Nanobody design against a Roseiflexus response regulator receiver protein

The target is a response regulator receiver protein from Roseiflexus, possibly a single domain of a longer chain. The site spans a helix near its N-terminus and a loop leading into its last helix. All structures and outcomes here are computed predictions, and none has been measured.

Target sequence: MDDSTQSALILTVDVNKRNLALLTQVLHQAGYRTLSAATIAALDQALEEPISLALIDVSGFGADIWQRCQRFHERAIPLLVISARQSAALQQASIAYGARGVLVKPVIIRELLGLIRSLLQ

Starting nanobody: QVQLQESGGGLVQAGSSLRLACAATGSISSIKLMGWYRQAPGKQRGMVAIITLGGSTDYADSVKGRFTISRDNAKNTVYLQMNSLKPEDTATYYCHAIGDDIETLYDEENAYWGQGTQVTVSS

Here is the predicted structure of the unmutated complex.
């Protein structure tokens, strides 16, 4: 109970810094710690930390992002991928690279937080 | 409903400074994030700088070290101090705000925008 959601470290990955700022505020208000990455280099640095869950919008990254997604699967870190509406190919690729789920934009805050809580238990 | 009004744009020579201001008015309970975007002719609108209610900031790489965003929460006003201006900074600058009434993330419609103020930097 007291180890389930407190001190969990959530990595958020997005080229869009506005999204990262909003995610940080939402996740902090829910009691999580965060790391943010807007570049592959920042993501690689964050992978050295004890990440509890990763939330990745792959838009704006090249193919290199998928190799990083696979790293989370190999480390048994839950990965959630953010997808544009009507992108079935991206959804299928995300699952193939080990994502535990794919969320379609726009993402409802209450539903995201519920899913995160479920995955961290 | 929130209205955003920009001021401080103009025509300046390269190397000069300008300070933009954006005042938020209307039915404002809390503004979670404010910022500046810019759009040059023929280009897409892009983020320049953002500041959260708690004071955290972020910048586009092209302006880092030259521009400073700040916020007066009591006046619901955001400022952009633009130093060492370059011709590449020429654009219409738009104030941007997100209220605390959002229920969604990754949502392009969760924003208020000003009408824009022109900044022109001549060489």
């Amino acid at each position: 109970m007291d180890d389930s959601t407190q001190s969990a470290l959530i990595l958020t990955v997005d080229v869009n810094k506005r999204n990262l700022a909003l995610l940080t505020q939402v996740l902090h208000q829910a009691g999580y710690r965060t790391l943010s990455a807007a570049t592959i280099a920042a993501l690689d640095q964050a992978l050295e930390e004890p990440i509890s869950l990763a939330l990745i919008d792959v838009s704006g990254f090249g193919a290199d992002i998928w190799q990083r997604c696979q790293r989370f699967h190999e480390r048994a870190i839950p990965l959630l991928v953010i997808s544009a509406r009507q992108s079935a190919a991206l959804q299928q690729a995300s699952i193939a690279y080990g994502a535990r789920g794919v969320l379609v934009k726009p993402v409802i805050i209450r539903e995201l937080l519920g899913l995160i809580r479920s995955l961290l238990q | 409903q929130v209205q955003l009004q920009e001021s401080g744009g103009g025509l300046v020579q390269a190397g000069s400074s300008l300070r933009l201001a954006c005042a938020a008015t209307g039915s404002i309970s809390s503004i979670k994030l404010m910022g500046w975007y810019r759009q040059a002719p023929g280009k897409q609108r892009g983020m320049v700088a953002i500041i959260t209610l708690g004071g955290s900031t972020d910048y586009a790489d092209s302006v880092k070290g030259r521009f400073t965003i700040s916020r007066d929460n009591a006046k619901n006003t955001v400022y952009l101090q633009m130093n060492s201006l370059k011709p590449e900074d020429t654009a219409t600058y738009y104030c941007h705000a997100i209220g605390d009434d959002i229920e969604t993330l990754y949502d392009e419609e969760n924003a208020y925008w000003g009408q824009g103020t022109q900044v022109t930097v001549s060489s």

Numbering runs sequentially along each chain, not by an antibody scheme. The target's helix presents Lys17, Arg18, Asn19, Leu22 and Gln25, and its loop stretch runs from Lys105 to Ile109. Every swap is in the nanobody and is judged against the reference, the best design so far.

1. Leu33→Tyr/Leu105→Phe/Asp107→Leu. Leu33 in CDR1 rests on target Leu22. In CDR3, Leu105 touches target Leu22 and Ile109 and pairs backbones with Val107, while Asp107 lies against target Pro106. The variant comes out far behind in the prediction, with no reliable pose. The rings may crowd target Leu22, but no swap can be singled out.

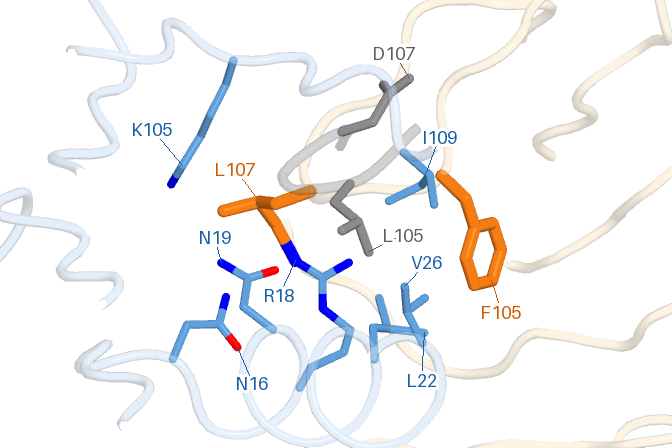
Leu105→Phe/Asp107→Leu near target Asn19, Leu22 and Ile109, with old side chains gray, new ones orange and target residues blue. Here and below, any dashes link polar atoms that lie close in one sampled model; only those that persist from model to model count as bonds in the text.

2. Asp107→Ile changes only the residue against target Pro106. It is inferior by the score. Isoleucine still meets the proline, but binder Ile102, Thr104 and Leu105 each lose some packing, suggesting that a branched hydrophobe here unsettles CDR3.

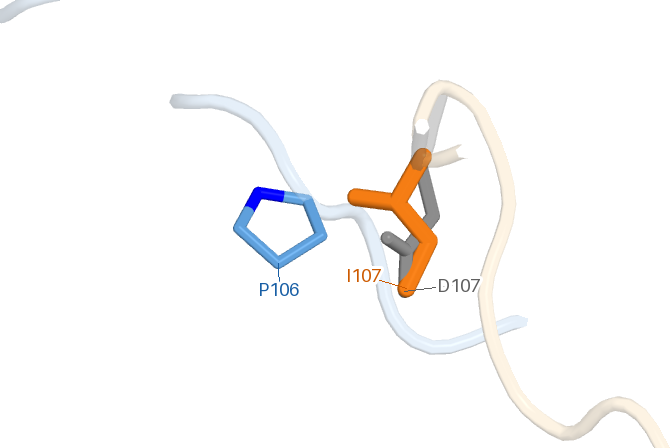
Asp107→Ile beside target Pro106.

3. Leu33→Asn puts an amide where leucine covers target Leu22. The design falls far behind in the prediction and cannot be placed with confidence. A smaller, polar side chain is probably a poor partner for this nonpolar patch.

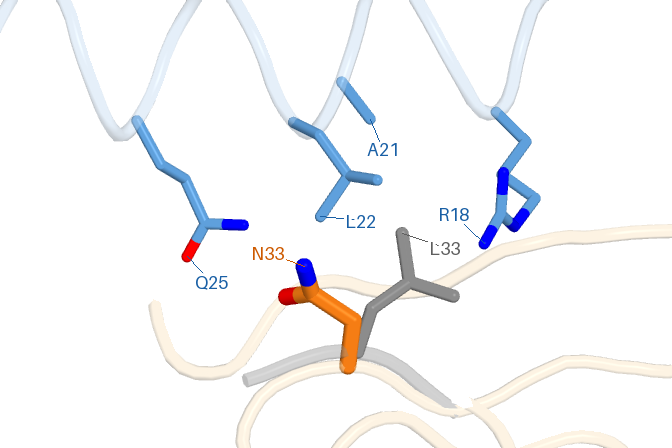
Leu33→Asn, overlaid on the earlier design's pose, with target Arg18, Ala21, Leu22 and Gln25.

4. Tyr59→Gly/Leu105→Tyr. Tyr59 in CDR2 hydrogen-bonds through its backbone to target Lys17, and Leu105 sits against target Leu22 and Ile109. The pair is far inferior by the score, and its pose is uncertain. Both aromatics tried at 105 may be too bulky, although glycine could also loosen CDR2.

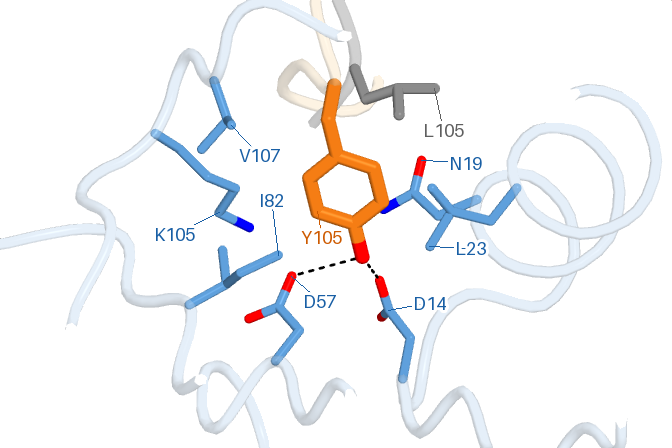
Leu105→Tyr with target Asn19, Leu23, Ile82 and Val107.

5. Ile50→Tyr/Leu53→Asn. In CDR2, Ile50 grazes target Lys17, Arg18 and Ala21, and Leu53 brushes target Gln25. The prediction is about level, so the reference stays. Tyr50 packs on all its neighbours and bonds to the target Lys17 backbone, and Asn53 bonds to target Gln25. These gains may be cancelled as binder Met47 and Tyr59 lose their hold on that lysine.

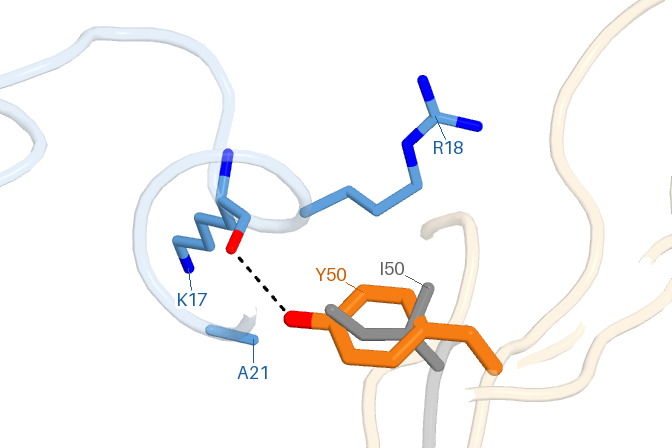
Ile50→Tyr with target Lys17, Arg18 and Ala21.

6. Asp58→Glu/Thr104→Trp/Tyr106→Phe. Asp58 in CDR2 forms a salt bridge with target Lys17. In CDR3, Thr104 lies along target Pro106 to Ile108, and Tyr106 nestles among target Asn19, Leu23, Ile82, Lys105 and Val107. This set comes out behind in the prediction. Glu58 loses the salt bridge, Trp104 loses target Val107, and Phe106 loses target Ile82. Any of these could contribute.

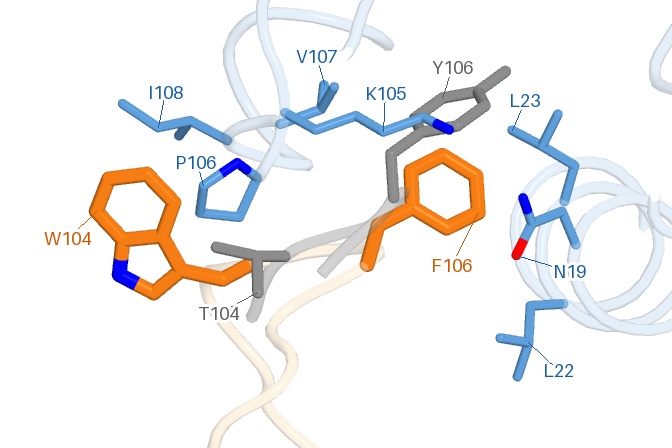
Tyr106→Phe/Thr104→Trp with target Asn19, Leu23 and Lys105 to Ile108.

7. Ile102→Ala trims a CDR3 side chain that leans on target Ile109. It comes out ahead in the prediction and becomes the reference. Alanine hardly reaches the target, but binder Leu105 gains target Leu23 and Val26, and binder Tyr106 bonds to the target Asn19 backbone. The loop may be seating differently, though binder His96 and Thr104 give up some packing.

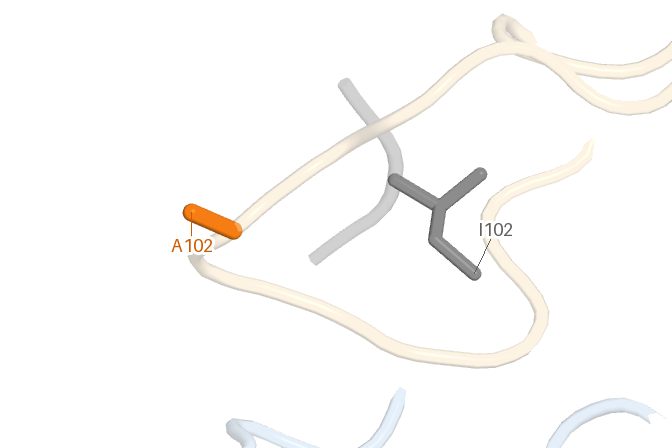
Ile102→Ala, with the old binder overlaid on the new pose and no target residue near enough to draw.

8. Lys32→Leu/Thr52→Gln/Ala111→Asp. Lys32 in CDR1 touches target Leu22 and bonds through its backbone to Gln25. Thr52 in CDR2 also touches target Gln25, while Ala111 in CDR3 has no lasting contact. The variant is superior by the score, and all three swaps carry forward. Leu32 rests on target Gln25, Gln52 bonds to that residue and reaches target Ala21 and Thr24, and Asp111 forms a salt bridge with target Arg18. Charge pairing and longer reach are plausible causes, but neither is isolated.

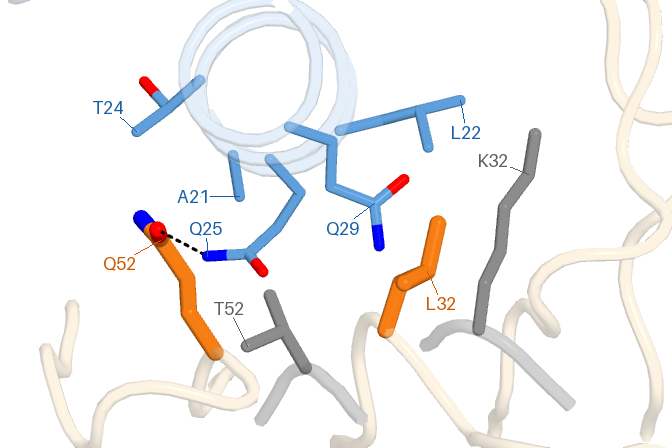
Thr52→Gln/Lys32→Leu with target Ala21, Leu22, Thr24 and Gln25.

9. Leu53→Ile reshapes a side chain that only skims target Gln25. The prediction is essentially unchanged, and the reference stands. Isoleucine is just as peripheral, which probably explains the tie.

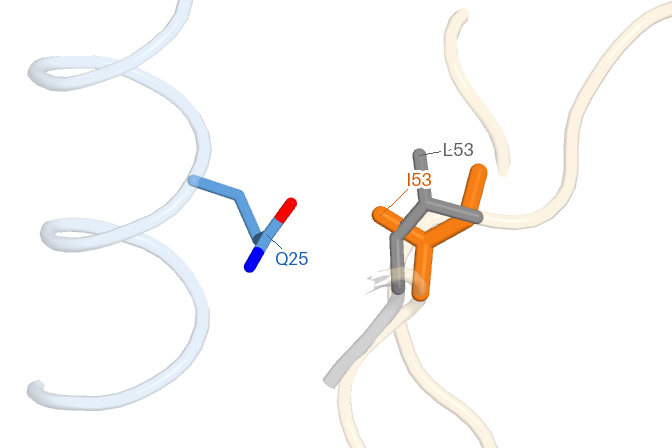
Leu53→Ile beside target Gln25.

10. Gln52→Thr/Glu103→Asp. Gln52 spans target Ala21, Thr24 and Gln25, and Glu103 in CDR3 pairs backbones with target Ile109. The result is far inferior by the score. Asp103 keeps the pairing, whereas Thr52 only packs on target Gln25, without the hydrogen bond. Lost reach at 52 is a likely factor, though the shorter acid may matter too.

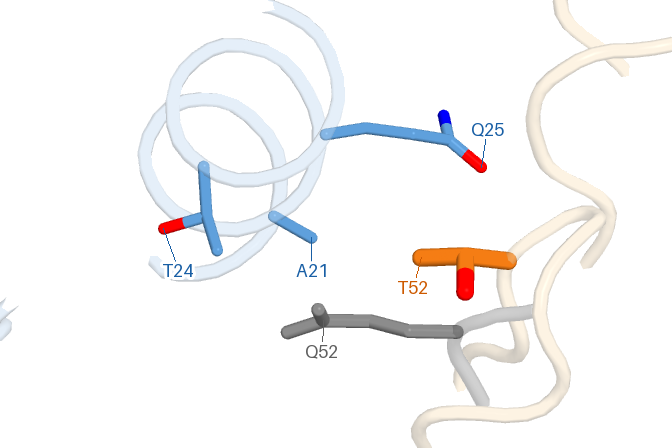
Gln52→Thr with target Ala21, Thr24 and Gln25.

11. Leu32→Gln/Asp107→Trp. Leu32 lies on target Gln25, and Asp107 touches target Pro106 and now bonds through its backbone to Arg18. The variant lands far behind in the prediction, without a dependable pose. Another hydrophobe at 107 may be the trouble, but glutamine could share the blame.

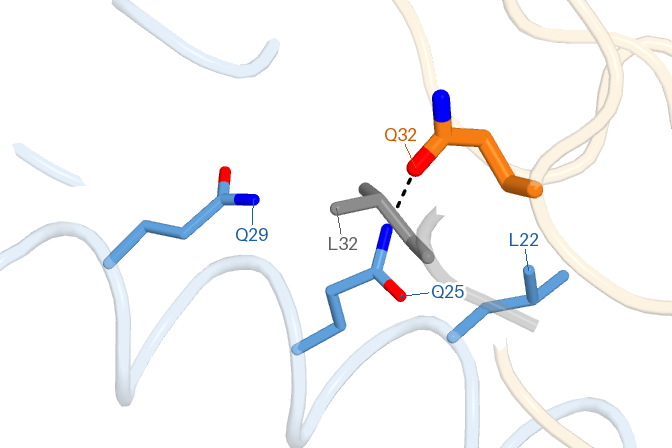
Leu32→Gln with target Leu22, Gln25 and Gln29.

12. Ala102→Thr/Thr104→Arg/Tyr106→Asn. Ala102 skims target Ile109, Thr104 touches target Ile108, and Tyr106 contacts target Asn19, Ile82, Lys105 and Val107. By the score, this is far inferior. Thr102 stays marginal and Arg104 shifts to target Pro106. Asn106 bonds to target Asn19 but loses Ile82 and Val107, so a hydrogen bond may not repay the ring's packing.

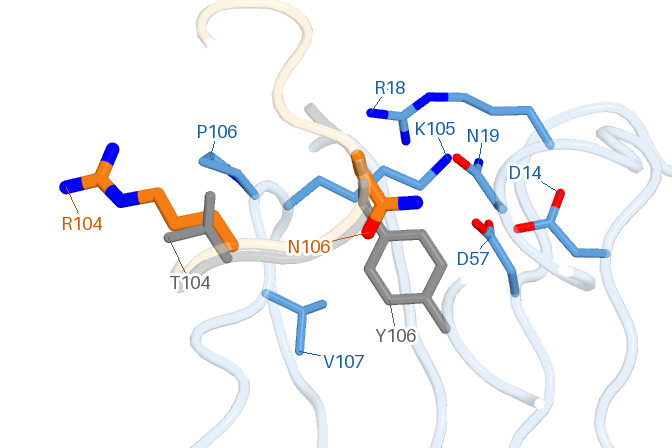
Tyr106→Asn/Thr104→Arg with target Asn19, Lys105, Pro106 and Val107.

13. Gly54→Val/Ala102→Ile. Gly54 in CDR2 is at the fringe of target Gln25, and Ala102 at the fringe of target Ile109. The pair comes out ahead in the prediction and is the new reference. Val54 remains marginal, while Ile102 packs on target Leu22 as well as Ile109, and binder Leu32 also reaches target Leu22. Binder Gln52 loses its hydrogen bond. Since removing this isoleucine helped in round 7, its value may depend on the surrounding swaps, or Val54 may supply the gain.

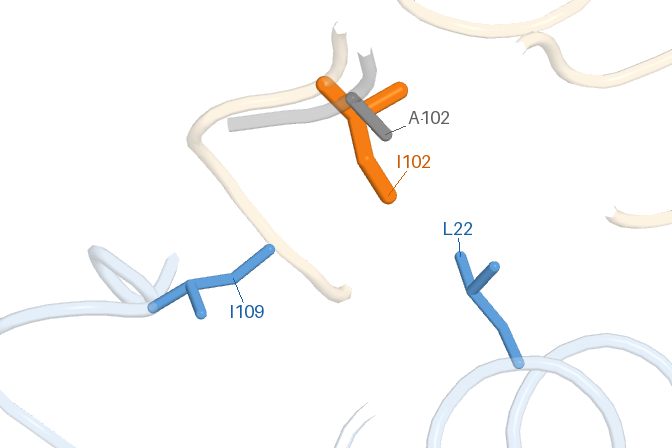
Ala102→Ile with target Leu22 and Ile109.

14. Ile50→Pro replaces a residue now packed against target Lys17. It falls behind in the prediction. Proline touches target Ala21 instead, and binder Leu32 loses its contact with target Leu22 and its bond to Gln25. Proline, lacking a backbone NH, may distort the strand entering CDR2.

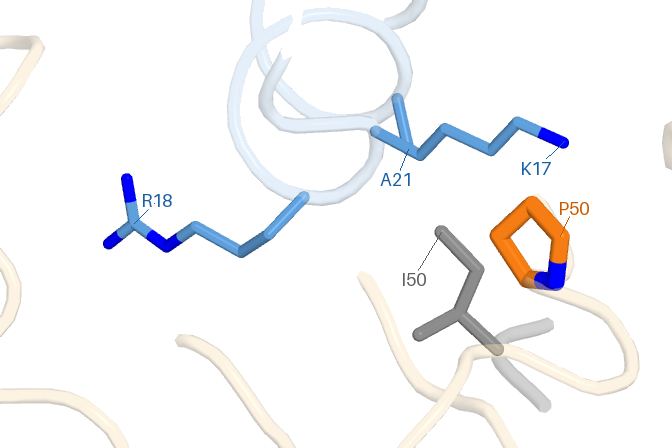
Ile50→Pro with target Lys17, Arg18 and Ala21.

15. Tyr106→Leu/Asp111→Thr. Tyr106 sits among target Asn19, Ile82, Lys105 and Val107, and Asp111 pairs with target Arg18. The design is far inferior by the score, and no convincing pose emerges. Losing the ring, the charge or both could account for it.

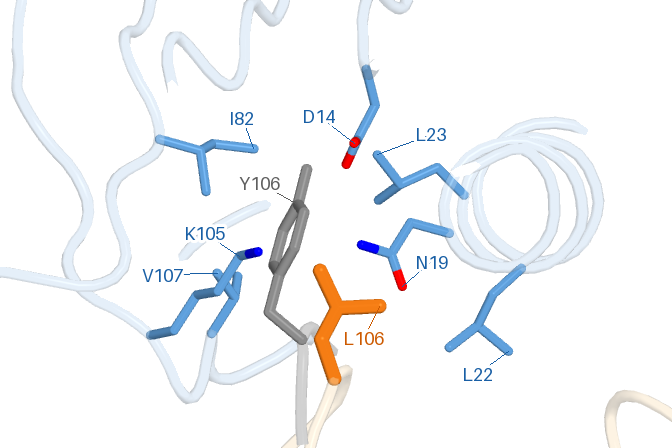
Tyr106→Leu with target Asn19, Ile82, Lys105 and Val107.

16. Thr104→Leu/Tyr106→Leu. Thr104 runs along target Pro106 to Ile108, and Tyr106 occupies the hollow by target Ile82. The variant ends far behind in the prediction. Both leucines miss target Val107, which the original residues touched. With binder Asp111 intact this time, suspicion grows that leucine fills the tyrosine's space poorly, although the swap at 104 confounds it.

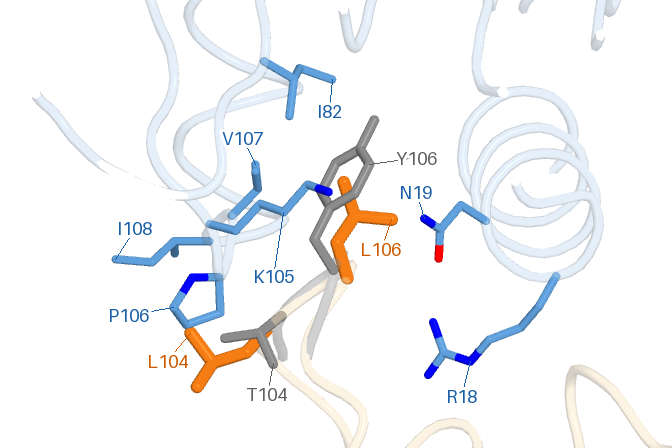
Tyr106→Leu/Thr104→Leu with target Asn19, Ile82 and Lys105 to Ile108.

17. Ile98→Leu/Asp107→Val. Ile98 in CDR3 packs on target Arg18 and Leu22, and Asp107 meets target Arg18 and Pro106. This is far inferior by the score. Both new residues keep those contacts, while binder Leu33 and Gln52 lose packing on the helix. Local contacts do not explain the drop, though it fits the other hydrophobic swaps at 107.

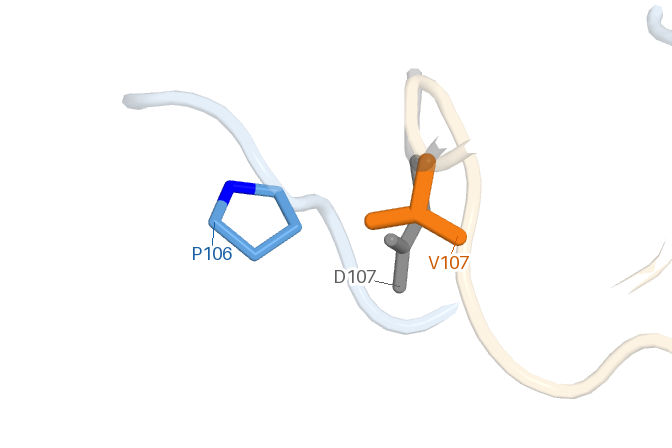
Asp107→Val beside target Pro106.

The best design comes from round 13. It carries Lys32→Leu/Thr52→Gln/Gly54→Val/Ala111→Asp, with Ile102 restored. It comes out far ahead of the start in the prediction, and its modelled interface is confident.

Final nanobody: QVQLQESGGGLVQAGSSLRLACAATGSISSILLMGWYRQAPGKQRGMVAIIQLVGSTDYADSVKGRFTISRDNAKNTVYLQMNSLKPEDTATYYCHAIGDDIETLYDEENDYWGQGTQVTVSS

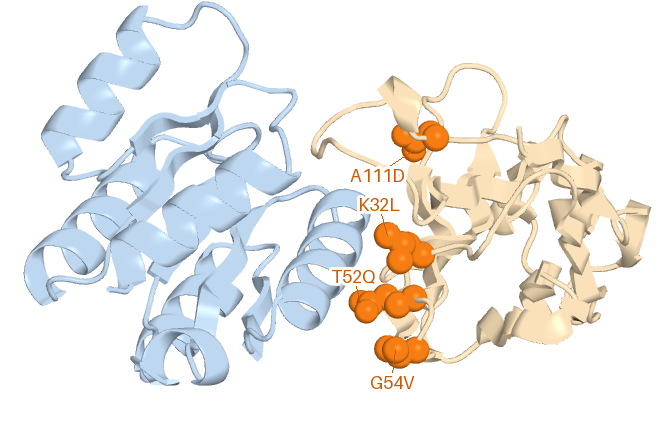
The final complex, with the target pale blue, the binder pale orange and side chains that differ from the start as orange spheres.

The predictions favor a binder whose CDR3 pairs backbones with target Val107 and Ile109, through binder Leu105 and Glu103, while aliphatic side chains at 32, 98, 102 and 105 cover target Leu22. They favor tyrosine at 106 in the hollow by target Asn19 and Ile82, with a small threonine at 104, although these positions were only changed alongside others. Along the helix, the preferred design sets Asp58 against target Lys17, Asp111 against target Arg18, and Leu33 and Gln52 by target Ala21. Position 53 appears tolerant.

The predictions disfavor asparagine at 33, proline at 50 and isoleucine at 107, each tested alone. On the weaker evidence of combined swaps, they also disfavor other hydrophobes at 107, aromatics at 33 or 105, larger residues at 104 and any replacement tried for binder Tyr106.